**Interviewer:** A tyrosine on the helical face of our target, a DUF2489 domain-containing protein from Chloroflexota, meets the nanobody's CDR2 loop.

The target is: MTDHILKEIEKIGGWAEELIHKTQDMQQDDAQQVYAAAEELYHVWQTILNTEQLTPDEAIQAMKELRRPLNTISGFTHPHVVSQYENIPDDIQKLYQRIQSSSARLVNEMMDALGI

The starting nanobody, numbered sequentially, is: QVQLVETGGGLVQAGGSLRLSCAASGNISSSSAMGWFRQAPGKQRELVAAINVFQTARYADSVKGRFTISRDNTKGSVYLQMNSLKPEDTAVYYCAALKLRGPDYIVLYWGRGTQVTVSS

How do they fit together?

**Designer:** Every structure and outcome here is computed, not measured. That tyrosine, Tyr42, touches the binder's Val53 and Phe54. The binder's Arg58 forms a salt bridge with target Glu17, while CDR3 reaches target His21, Gln32 and Tyr35.

**Interviewer:** Is S32N/V53I/P103G worth synthesizing for tighter binding?

**Designer:** No, it is predicted to bind far worse. Val53 lay against target Tyr42 and Pro103 against His21, but the variant has no reliable placement, leaving the cause unclear.

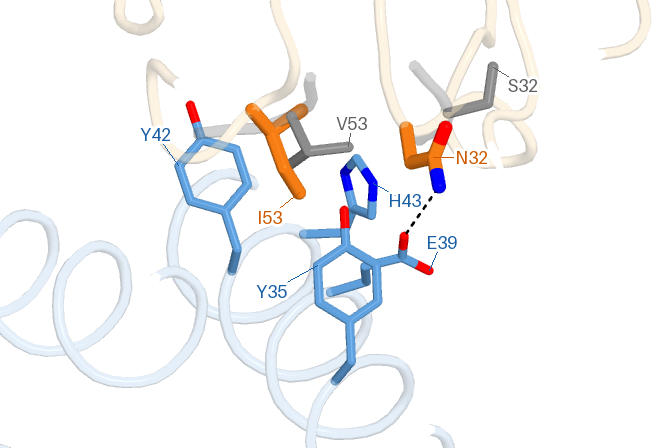
V53I and S32N near target Glu39, Tyr42 and His43, with old side chains gray, new ones orange and target residues blue. Only one of the repeated predictions is pictured each time, with dashes for its possible hydrogen bonds; only those that persist from model to model count as bonds in the text.

**Interviewer:** Does S31H/F54P/R58N/L100W strengthen the hold?

**Designer:** No, predicted binding weakens sharply, with no dependable pose. Plausibly, proline cannot replace Phe54's broad aromatic packing across the target's helices, and asparagine lacks Arg58's charge.

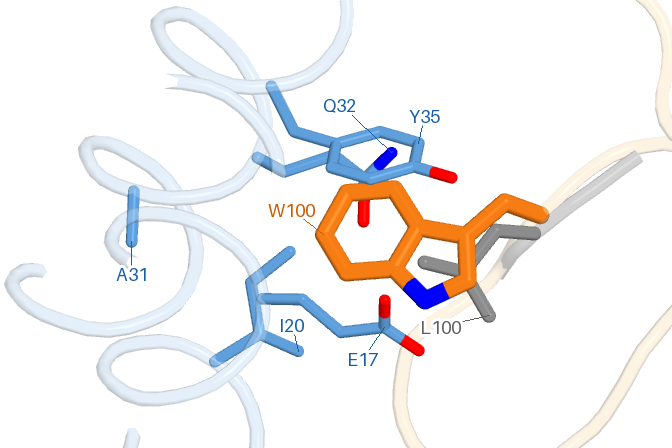
L100W, laid onto the earlier pose, near target Gln32 and Tyr35.

**Interviewer:** Does S31I/S32N/V53I/T56V improve recognition?

**Designer:** Yes, predicted recognition improves, making this the working design. Unlike the shorter serine, Asn32 hydrogen-bonds to target Glu39 and His43, and Ile53 extends its packing to His43. Elsewhere, Ser29's backbone, Asn52 and Arg58 gain hydrogen bonds to target His43, Glu17 and His21, respectively. No single mutation can take the credit.

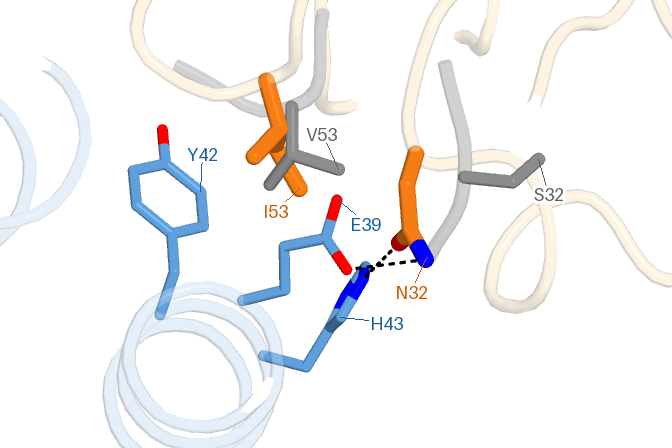
V53I and S32N beside target Glu39, Tyr42 and His43.

**Interviewer:** How would you describe the impact of N52G?

**Designer:** Negative, the prediction says. The binder's Asn52 hydrogen-bonded to target Glu17 and Tyr35, which glycine has no side chain to do. Neighboring contacts with Tyr42 and His43 also go, suggesting the asparagine helps seat the loops.

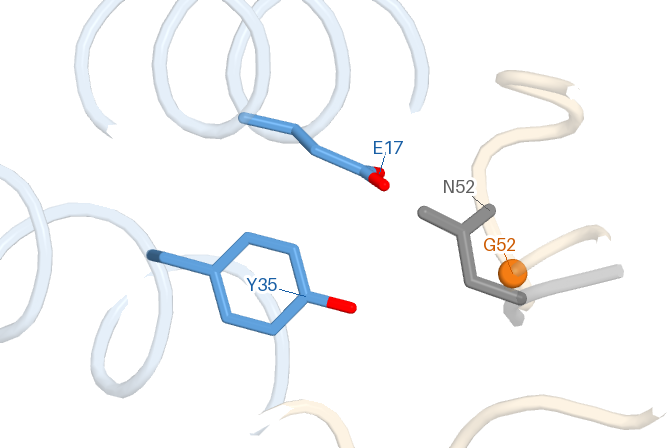
N52G beside target Glu17 and Tyr35.

**Interviewer:** Is S29F/I31S/P103E worth making?

**Designer:** No, expect much weaker binding. Ile31 only brushed target His43, and Pro103 brushed Ile20, His21 and Gln28. Such light contacts don't explain why no credible complex emerges.

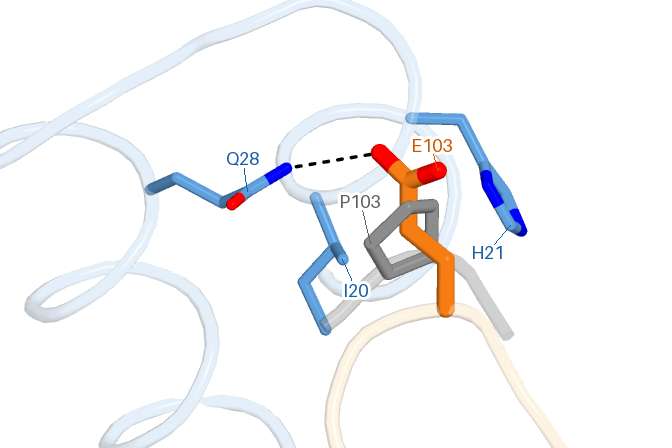
P103E near target Ile20, His21 and Gln28.

**Interviewer:** Does N32S/L100S/G102R/Y105W tighten the grip?

**Designer:** No, the modelled grip is far weaker and the placement uncertain. Serine may be too short for Asn32's hydrogen bonds or Leu100's packing on target Tyr35. Arginine might also crowd the spot where Gly102's backbone bonds to target Gln32.

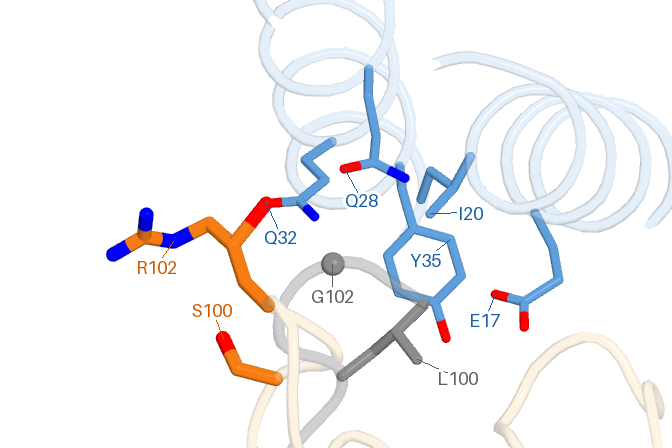
G102R and L100S near target Gln28, Gln32 and Tyr35.

**Interviewer:** Is the target better recognized with S29E/Q55W/R58L/P103V?

**Designer:** No, predicted recognition drops steeply, without a trustworthy pose. One suspect is Leu58, which cannot reproduce arginine's polar links to target Glu17 and His21.

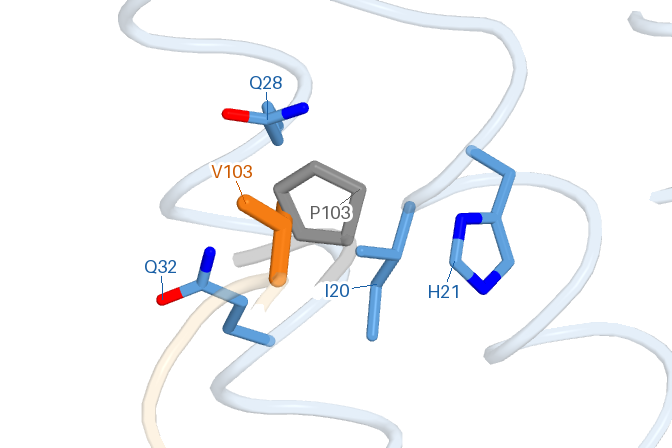
P103V near target Ile20, His21 and Gln28.

**Interviewer:** What is the effect of R58G/R101K/Y105S?

**Designer:** Strongly negative in the model, which finds no settled arrangement. The binder's Arg101 and Tyr105 only grazed the target, so losing Arg58's salt bridge is the likelier cause.

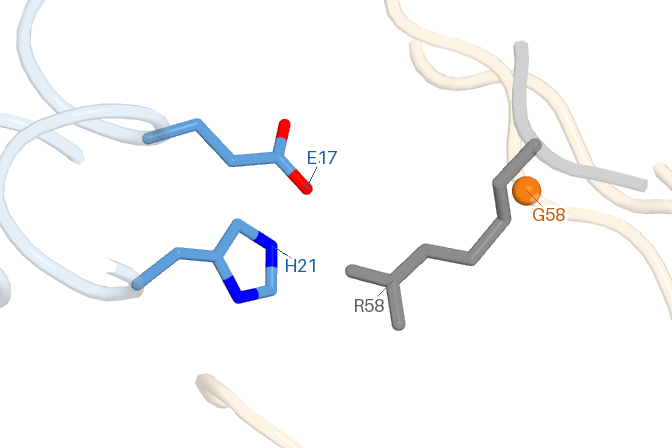
R58G near target Glu17 and His21.

**Interviewer:** Would you synthesize S29Y/I31R/N32H/R58K?

**Designer:** No, it is predicted to bind worse. Lys58 keeps the salt bridge to target Glu17 but misses the hydrogen bond to His21. Arg31 gains a bond to target His43, while Tyr29 and His32 lose their predecessors' contacts, apparently a poor trade.

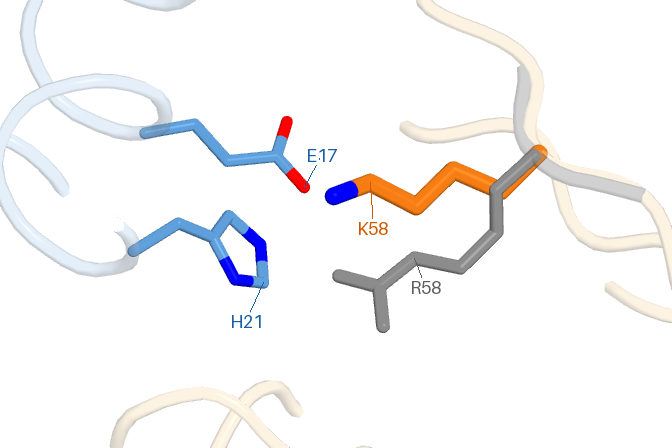
R58K beside target Glu17 and His21.

**Interviewer:** Does I53L/R58S/R101Y strengthen binding?

**Designer:** No, computed binding gets weaker. Leu53 still packs against target Tyr42 and His43 and adds Glu39, but Ser58 reaches neither Glu17 nor His21. The extra packing seemingly cannot repay that loss.

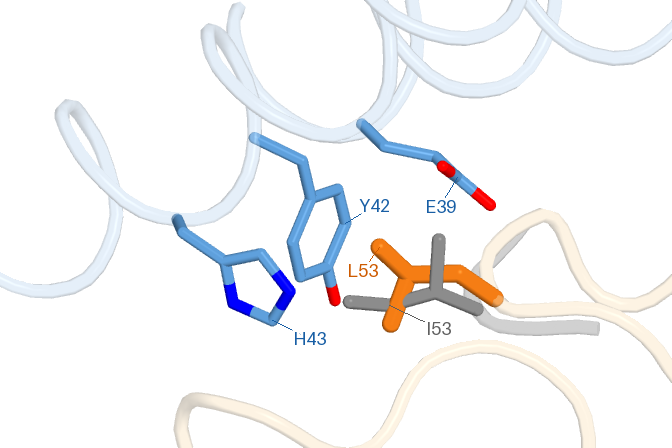
I53L beside target Glu39, Tyr42 and His43.

**Interviewer:** Does S29F/P103G/L108D improve recognition?

**Designer:** Yes, by prediction, and it becomes the working design. The contacts hardly explain why. Phe29 only skims target His43, where serine made a backbone bond, Gly103 touches lightly, and Asp108 makes no lasting contact. Arg58 gains packing on target His21, but Asn32 and Asn52 lose their bonds to Glu39 and Glu17. S29F and P103G both appeared in poor variants, so context evidently matters.

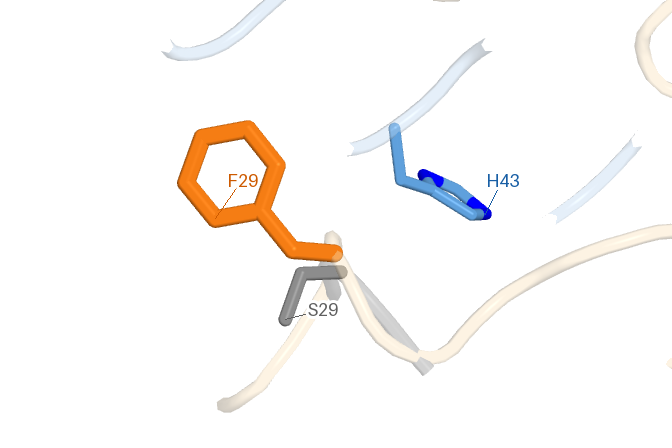
S29F beside target His43.

**Interviewer:** What impact does F29L/N52V/I53G/L100S have?

**Designer:** A heavily negative one is predicted, with no convincing pose. Valine cannot make Asn52's hydrogen bond to target Tyr35, and Gly53 and Ser100 probably leave both target tyrosines less well covered.

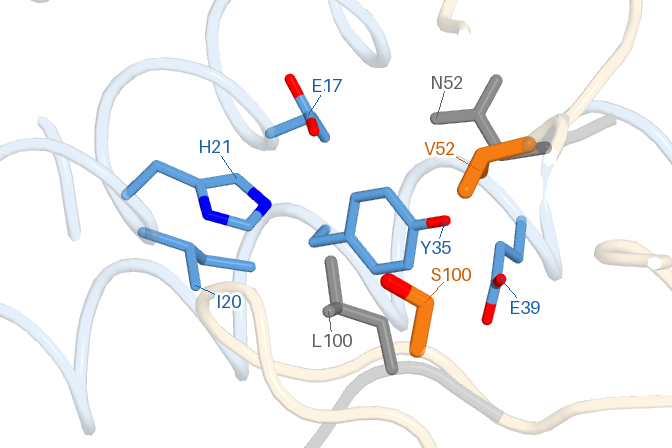
L100S and N52V, laid onto the earlier pose, near target Glu17 and Tyr35.

**Interviewer:** Is V56T/K99R/D108L worth pursuing?

**Designer:** No, expected binding is far worse. Thr56 loses a faint touch on target Gly14 and Arg58 stops packing on His21, yet both asparagines regain their lost bonds. Binder positions 99 and 108 stay off the interface, so the contacts don't account for so large a drop.

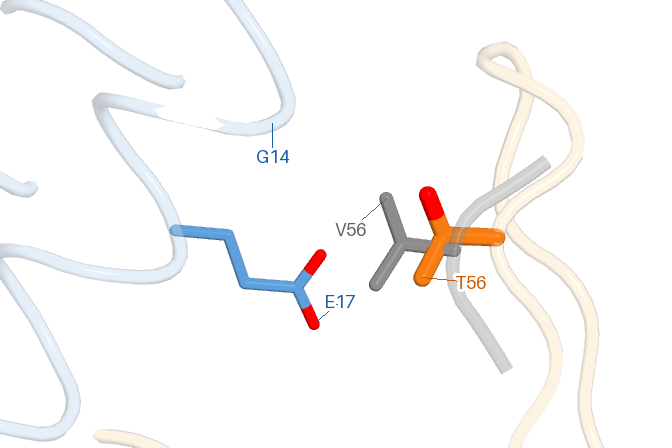
V56T near target Gly14 and Glu17.

**Interviewer:** Does F54M/L100I/G103Y give a firmer hold?

**Designer:** No, the predicted hold is much weaker and the pose unresolved. Phe54 lay over target Gly13 and Ala38, whose small size leaves room for a flat ring. Flexible methionine may fill that space poorly, though the other mutations could contribute.

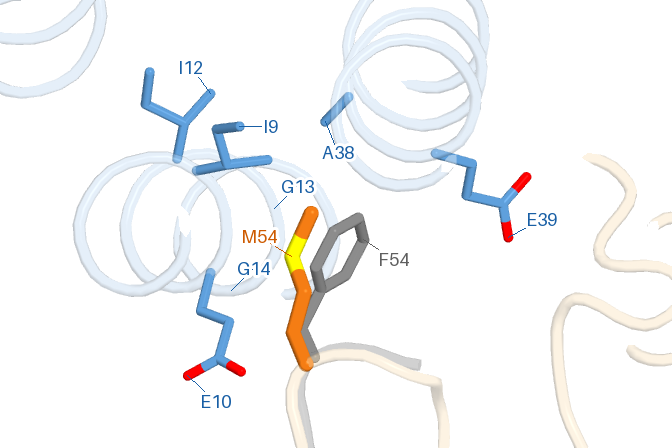
F54M, laid onto the earlier pose, near target Ile9, Gly13 and Ala38.

**Interviewer:** Does Q55G help the binder recognize the target?

**Designer:** Yes, modelled recognition improves, and this is now the working design. Neither glutamine nor glycine makes steady contact here. Perhaps glycine's backbone freedom eases the loop beside Phe54, but that is inference.

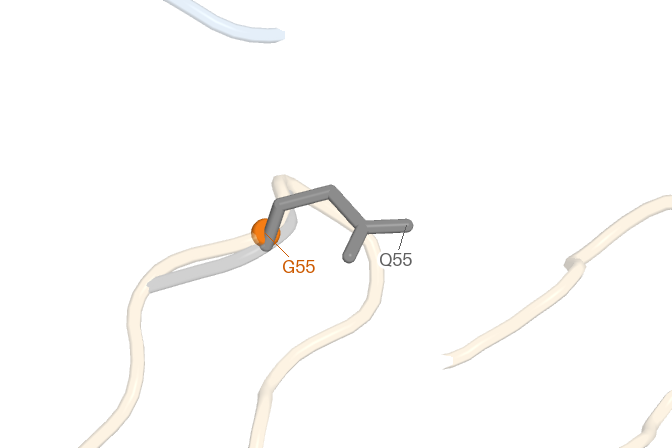
Q55G, with no target residue close enough to draw.

**Interviewer:** And the impact of R101H?

**Designer:** Negligible, as predicted, so Arg101 stays. Both side chains merely graze target Gln32, suggesting little depends on arginine's charge here.

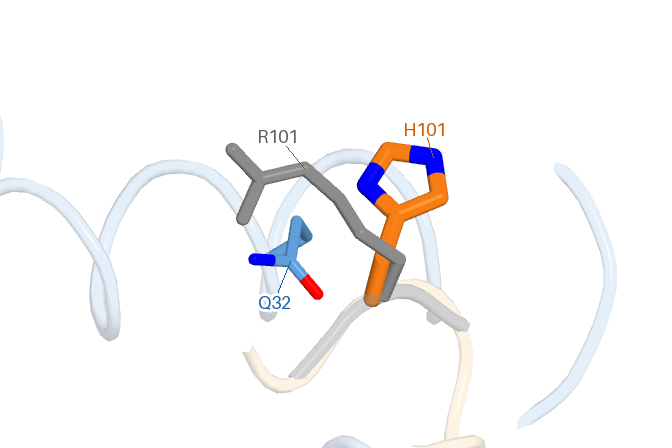
R101H near target Gln32.

**Interviewer:** Does F29M/S30F/I31H/N32T merit synthesis?

**Designer:** No, it is expected to bind far worse, with no reliable fit. In the working design, Phe29 packs on target Gln46, and both its backbone and Asn32 bond to His43. Rewriting this much of CDR1 may upset that arrangement.

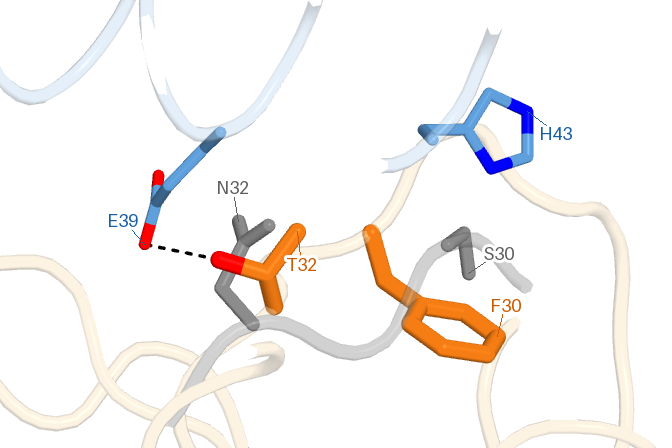
N32T and S30F near target Glu39 and His43.

**Interviewer:** Does I53Q strengthen the attachment?

**Designer:** No, predicted binding falls sharply. Gln53 still packs against target Tyr42, although neighboring Phe54 loses touch with Ile9. That small shift hardly explains it; a polar amide may simply suit the tyrosine ring less well than isoleucine does.

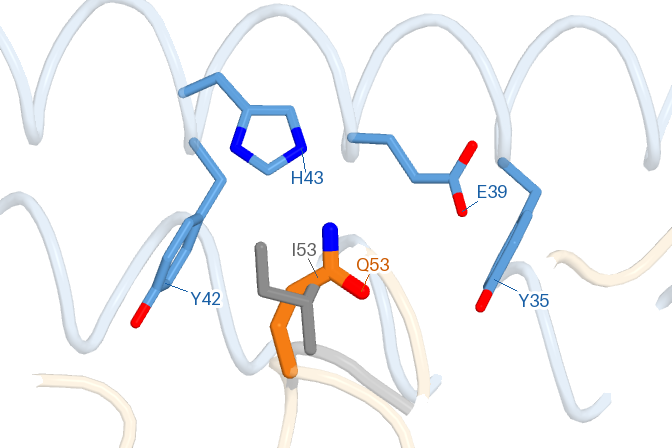
I53Q near target Glu39, Tyr42 and His43.

**Interviewer:** Does F29P/S30V/G103S improve recognition?

**Designer:** No, computed recognition is far worse. Pro29 loses the packing on target Gln46 and the backbone bond to His43, possibly because proline has no amide hydrogen. Val30 now packs on that histidine, but Asn32's bond to it goes, as does Arg58's packing on target His21.

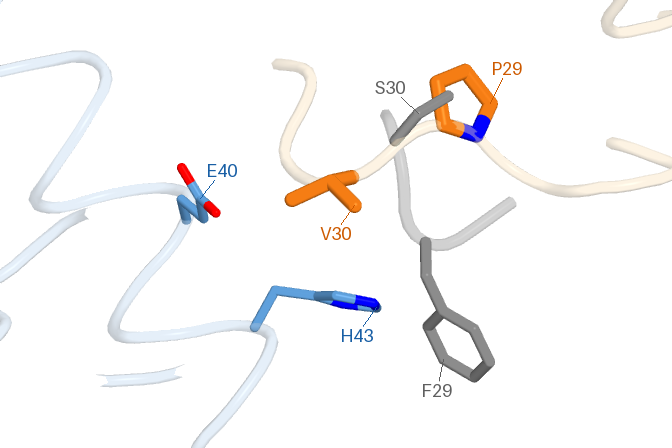
F29P and S30V near target Glu40 and His43, with the old binder laid onto the new pose.

**Interviewer:** Which design is best overall?

**Designer:** The one carrying S29F/S31I/S32N/V53I/Q55G/T56V/P103G/L108D, with a confidently modelled interface and far better predicted binding than the start.

Its sequence is: QVQLVETGGGLVQAGGSLRLSCAASGNIFSINAMGWFRQAPGKQRELVAAINIFGVARYADSVKGRFTISRDNTKGSVYLQMNSLKPEDTAVYYCAALKLRGGDYIVDYWGRGTQVTVSS

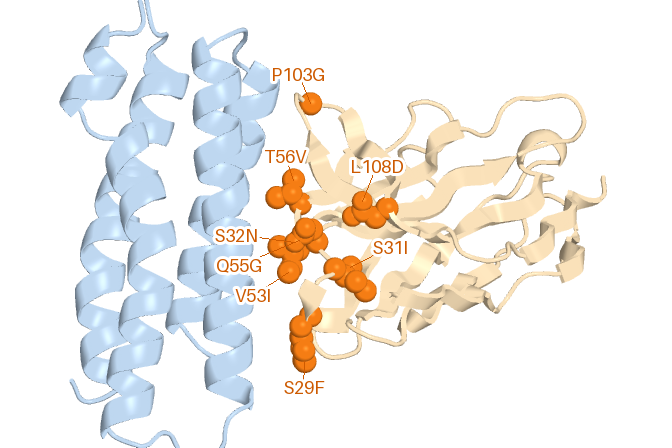
The final complex, with the target pale blue, the binder pale orange and side chains that differ from the start as orange spheres.

**Interviewer:** What does this target want from a binder?

**Designer:** The predictions favor a hydrophobic center with polar anchors around it. In the center, aromatic Phe54 spans the target's helices, Ile53 meets target Tyr42, and Leu100 meets Tyr35. Framework Asn73 also packs against Tyr42 and hydrogen-bonds to it.

On one side, Arg58's long, positive side chain engages target Glu17 and His21, and the backbones of Leu100 and Gly102 bond to Gln32. On the other, Asn32's amide and Phe29's backbone hold target His43, with Phe29 also resting on Gln46.

Single mutations support asparagine at binder position 52, a nonpolar residue at 53 and glycine at 55, while 101 tolerates histidine. The predictions argue against glycine at 52 and glutamine at 53. They also discourage replacing Phe54, Arg58 or Leu100, or putting proline at 29, though that evidence comes only from combined mutations.